Side-chain replacements in a nanobody against an RNase H domain protein

The starting design was a 116-residue nanobody modelled against a helix and neighbouring strands of its target, an RNase H type-1 domain-containing protein from unclassified Elusimicrobiota. Every structure and every effect on binding described here was computed, not measured.

Target sequence: MKELVLYADGASRGNPGNAGIGVIVYDKTGKVVKTVSKYIGKTTNNVAEYNAFLTAFEEAEKLGAEKIKIFIDSELVFKQYLGEYKINNEALKVLLKKIRERVKVFSNVEVQHILRENNKEADKLANIALNIFEMGGG

Starting nanobody: QLQLVESGGGLVQAGGSLRLSCTASGSMDDAGWFRQGPGKEREFVAVIDGSGGYAYYVDSVKGRFTISRDNAKNTLYLQMNSLKSEDTAVYYCAAMDDGKERKVYWGKGTRVTVSS

Residues are numbered sequentially along each chain, not by an antibody scheme, and all replacements were in the nanobody. Its F34, F44, V47, Y56, M96, V104 and W106 formed a largely hydrophobic surface around target I132 and M135. Polar contacts lay alongside: D30 hydrogen-bonded to target N131, Y54 hydrogen-bonded to target E121, and D49 formed a salt bridge with target K124.

The first mutant, V104->I, increased predicted affinity. Valine had packed against target M135, while isoleucine, one carbon larger, kept that contact and also reached target E134. The wider coverage of the helix probably explained the gain, and this mutant became the best design so far.

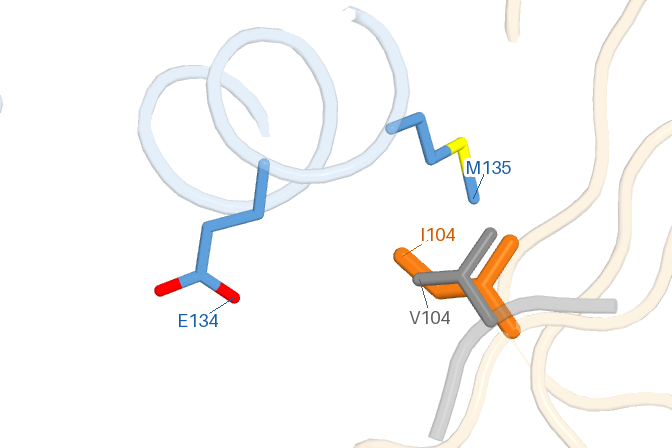
V104->I beside target E134 and M135, with the old side chain in gray, the new one in orange and target residues in blue. Dashes in these pictures mark polar contacts in a single prediction; some don't hold up in repeat predictions, and the text doesn't count them.

With Y54->R, predicted binding was reduced. Tyrosine had hydrogen-bonded to target E121 and rested against both it and target K124, but the mutant could not be placed reliably. Although arginine can pair with glutamate, it may have been a poor substitute for an aromatic ring lying beside a lysine.

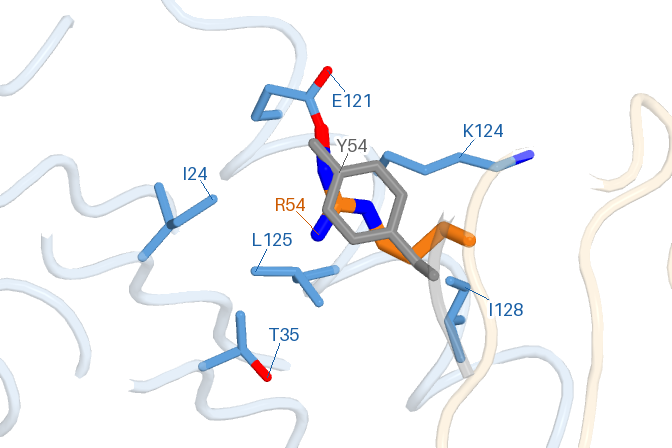
Y54->R with target I24, T35, E121, K124, L125 and I128.

R102->Q gave a predicted loss. The arginine had been close to target R13, so removing its positive charge might have been expected to ease repulsion. The mutant had no dependable binding geometry, however, and the contacts did not explain the result.

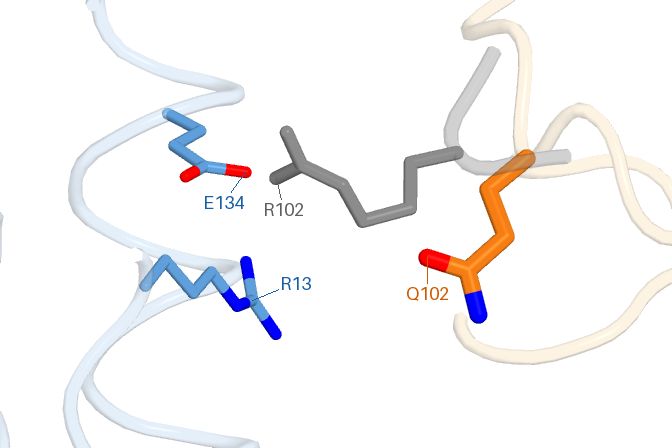
R102->Q near target R13 and E134.

The replacement D30->P was predicted to destabilize the complex. Aspartate had hydrogen-bonded to target N131, a bond that a proline side chain cannot make. Proline also restricts the backbone, and either effect could have contributed, though the mutant's position on the target was uncertain.

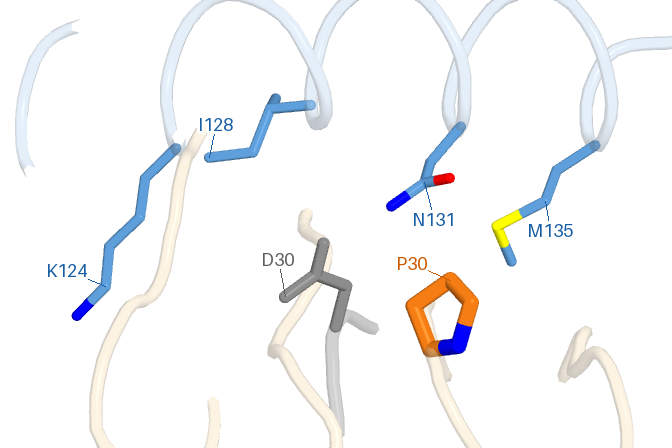
D30->P with target K124, I128, N131 and M135.

R102->H left predicted binding essentially unchanged. Histidine removed the close approach of like charges at target R13 but found no lasting contact of its own. Together with the glutamine mutant, this suggested that the repulsion was no great burden. R102 was retained.

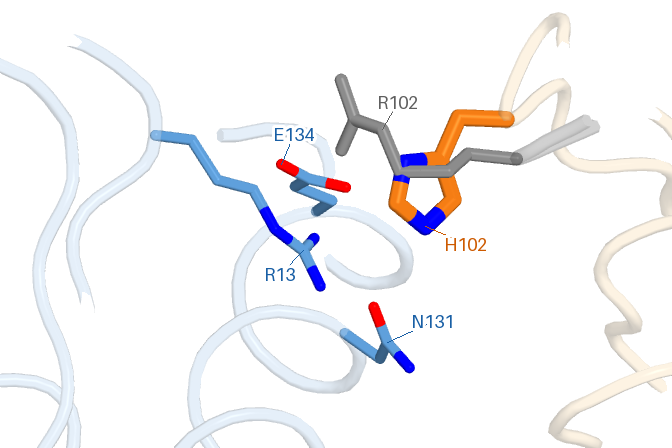
R102->H near target R13, N131 and E134.

The modelled interaction became weaker with V47->W. Valine had sat against target I132, within the hydrophobic patch. No reliable arrangement emerged for the mutant, plausibly because the large indole ring did not fit the space valine had occupied.

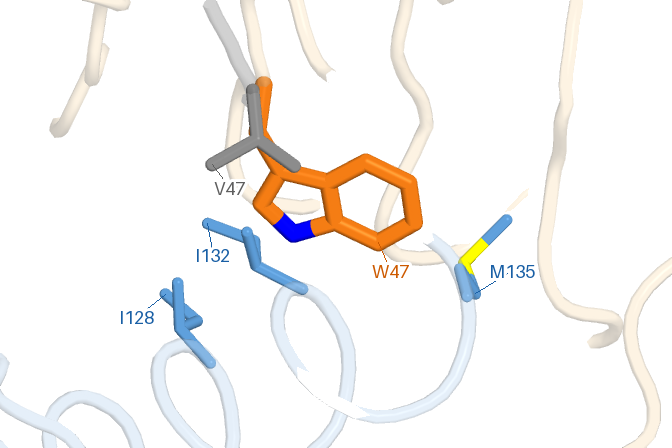
V47->W beside target I128, I132 and M135.

D30->K sharply decreased predicted affinity. The aspartate that had bonded to target N131 gave way to a longer side chain of opposite charge, and the binding mode became uncertain. As with proline, the loss suggested that a short hydrogen-bond acceptor suited this position.

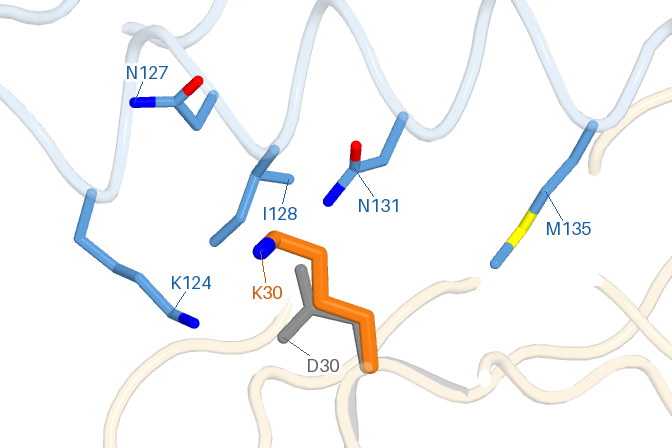
D30->K, laid onto the earlier design's pose, with target K124, N127, I128, N131 and M135.

For M96->S, the predicted loss was large. Methionine had lain against target N131 in the best design so far, whereas the mutant's contacts could not be established. Small, polar serine probably could not supply the same packing surface.

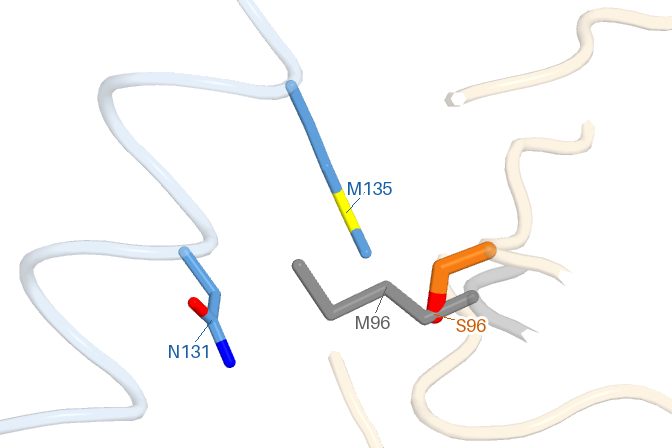
M96->S beside target N131 and M135.

A94->M was predicted to destabilize the complex severely. Alanine had only grazed target M135, and with methionine the nanobody had no well-defined placement. A light contact need not mean spare room, and the longer side chain may have crowded the target or its own neighbours.

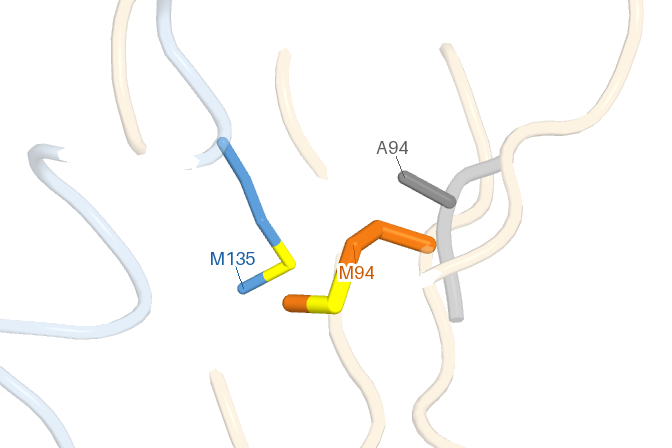
A94->M beside target M135.

G53->T produced a large predicted gain. Neither residue made a persistent contact with the target, but the adjacent Y54 gained packing against target T35. Threonine allows fewer backbone conformations than glycine, so it may have acted indirectly by steadying the loop that presents the tyrosine. T53 joined I104 in the best design so far.

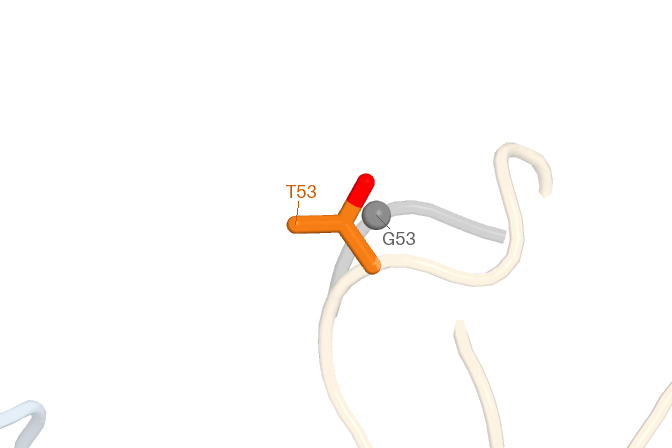
G53->T, with no target residue close enough to be drawn.

Predicted affinity stayed about the same with D29->N. Neither side chain engaged the target consistently. Elsewhere, a salt bridge that R102 made with target E134 in the best design so far disappeared, at no evident net cost. The replacement was not carried forward.

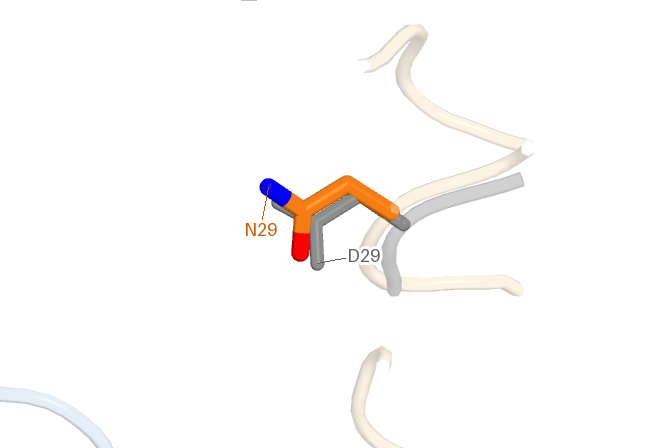
D29->N, with no target residue near enough to be shown.

The combination V47->A + Y56->K + A95->I + R102->S greatly reduced predicted binding. A47 still touched target I132. Y56 had hydrogen-bonded to target T35 and packed against target S37, L125 and I128, whereas lysine bonded to the backbone of target S37 and leaned on target I132. Position 95 lost its faint contact with target M135, and S102 gave up both the packing against target R13 and the salt bridge to target E134. Y54 also lost touch with target I128. Thinner packing was a likely cause, but no single replacement could be blamed.

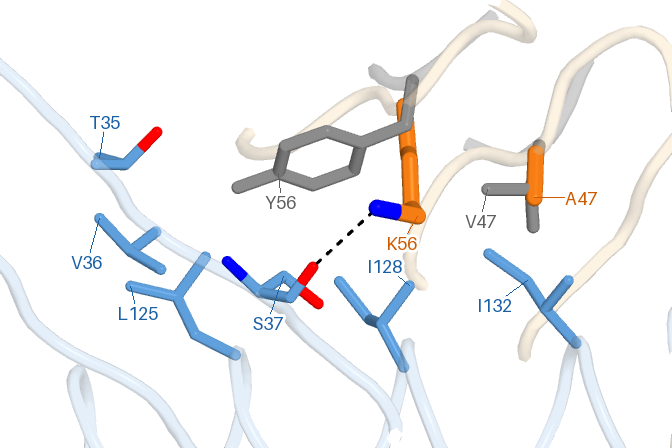
Y56->K and V47->A with target T35, V36, S37, L125, I128 and I132.

Y54->H made the modelled interaction much weaker. By this stage tyrosine spanned target I24 and T35 on the strands and target E121, K124, L125 and I128 on the helix. Histidine kept the hydrogen bond to target E121 but packed only against target L125 and I128, and the salt bridge from D49 to target K124 was lost. Keeping the hydrogen bond was thus not enough. In line with the arginine mutant, the size and shape of tyrosine appeared to matter.

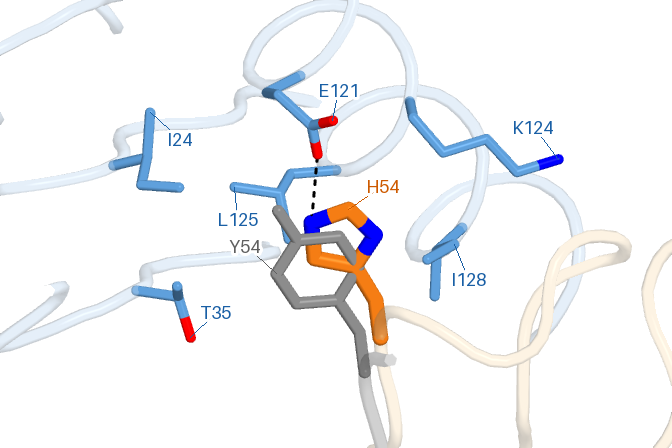
Y54->H with target I24, T35, E121, K124, L125 and I128.

On its own, V47->A decreased predicted affinity. Alanine met target I132 as valine had, but with two fewer carbons it presumably buried less of that hydrophobic side chain. A contact can persist while contributing less.

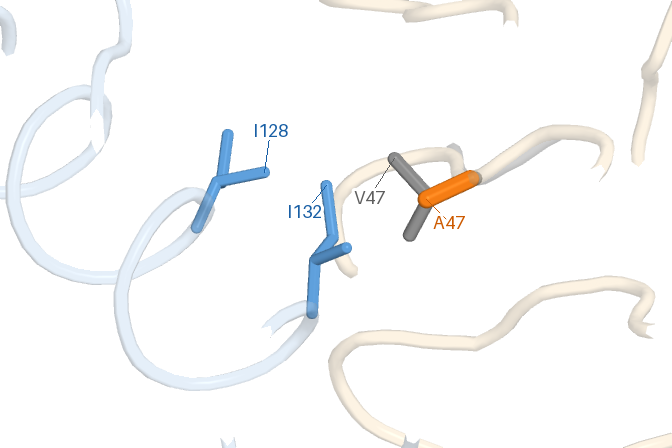
V47->A beside target I128 and I132.

With V47->I, there was no appreciable change in predicted binding. Isoleucine kept the contact with target I132 and added one with target M135, without evident benefit, so valine stayed. Taken with alanine and tryptophan, this pointed to a site suited to a medium-sized, branched hydrophobic residue.

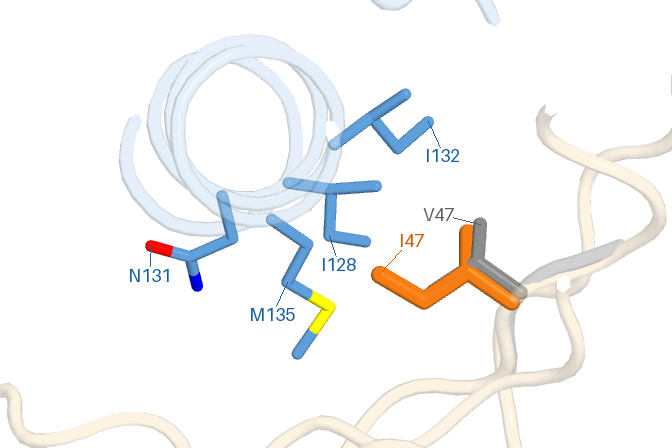
V47->I with target I128, N131, I132 and M135.

S51->D + Y56->F + D98->M + E101->G improved predicted binding. Serine had only brushed target K124, whereas D51 formed a salt bridge with it alongside D49. F56 lacked tyrosine's hydrogen bond to target T35 but preserved the ring's packing against target S37, L125 and I128. M98 lightly touched target N131, where aspartate had made no lasting contact, and position 101 remained unengaged. The new salt bridge was a plausible source of the gain, although no mutant isolated it. All four replacements entered the best design so far.

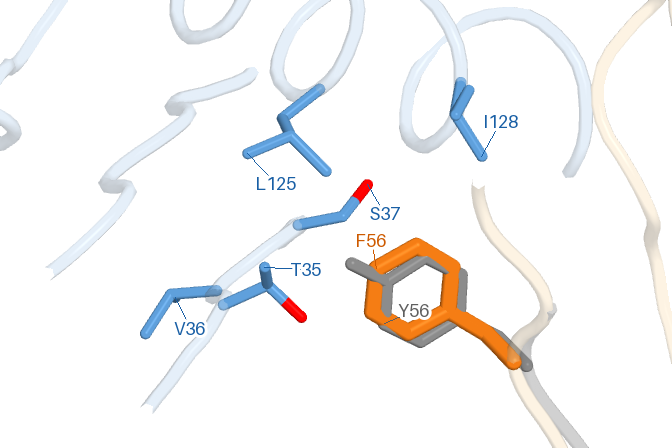
Y56->F with target T35, V36, S37, L125 and I128.

Predicted affinity fell steeply with M96->N. Methionine had packed against target N131 and M135, and asparagine scarcely reached either. Like serine, it is shorter and more polar, which supported the inference that this position needed a long nonpolar side chain.

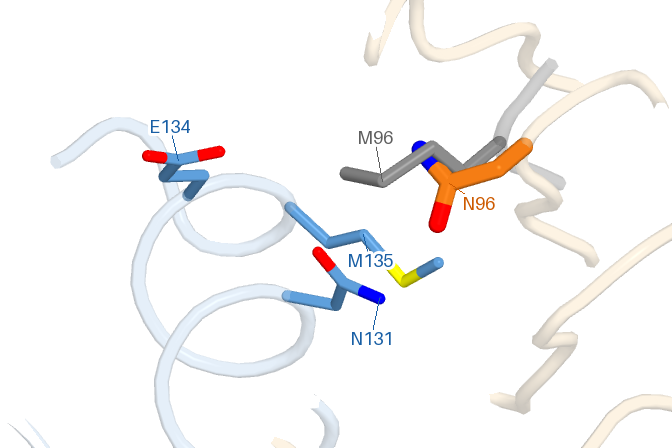
M96->N beside target N131, E134 and M135.

I104->W led to a large predicted loss. Tryptophan kept contact with target M135 but lay against target N131 instead of E134, and the salt bridge between R102 and target E134 disappeared. The small step from valine to isoleucine had been accommodated, but a bulky ring probably disturbed this edge of the interface.

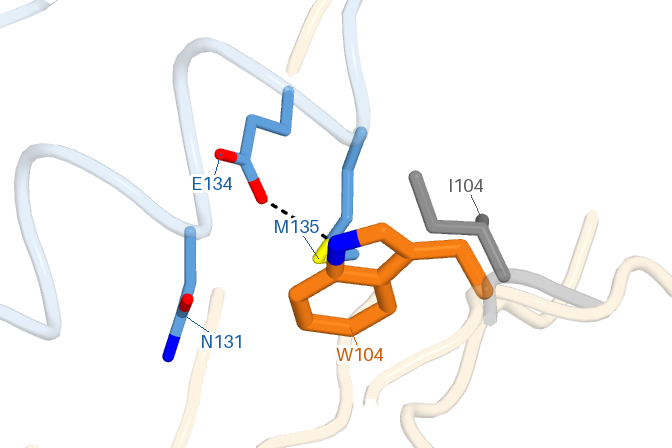
I104->W beside target N131, E134 and M135.

The best design overall carried S51->D + G53->T + Y56->F + D98->M + E101->G + V104->I. Its predicted binding was much improved over the start, and its interface was modelled with confidence.

Final nanobody: QLQLVESGGGLVQAGGSLRLSCTASGSMDDAGWFRQGPGKEREFVAVIDGDGTYAFYVDSVKGRFTISRDNAKNTLYLQMNSLKSEDTAVYYCAAMDMGKGRKIYWGKGTRVTVSS

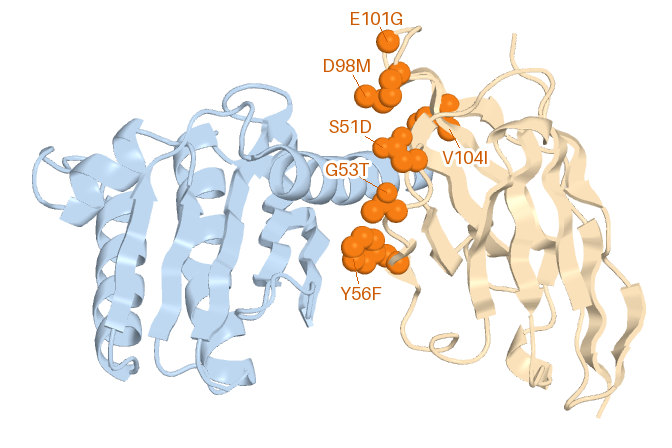
The whole final complex, with the target in pale blue, the nanobody in pale orange and side chains that differ from the start as orange spheres.

Against this target, the predictions favored a closely fitted hydrophobic surface around target I132 and M135: valine or isoleucine at nanobody position 47, methionine at 96 and isoleucine at 104, supported by F34 and F44, which were never varied. Where the target's helix met its strands, they favored tyrosine at 54 with threonine beside it at 53, and an aromatic ring appeared to suit 56. The polar contacts of the preferred design joined D30 to target N131, D49 and D51 to target K124, and R102 to target E134, although that last bridge seemed dispensable. The replacements to avoid were bulky ones at 47, 94 and 104, alanine at 47, short polar residues at 96, histidine or arginine at 54, proline or lysine at 30, and glutamine at 102.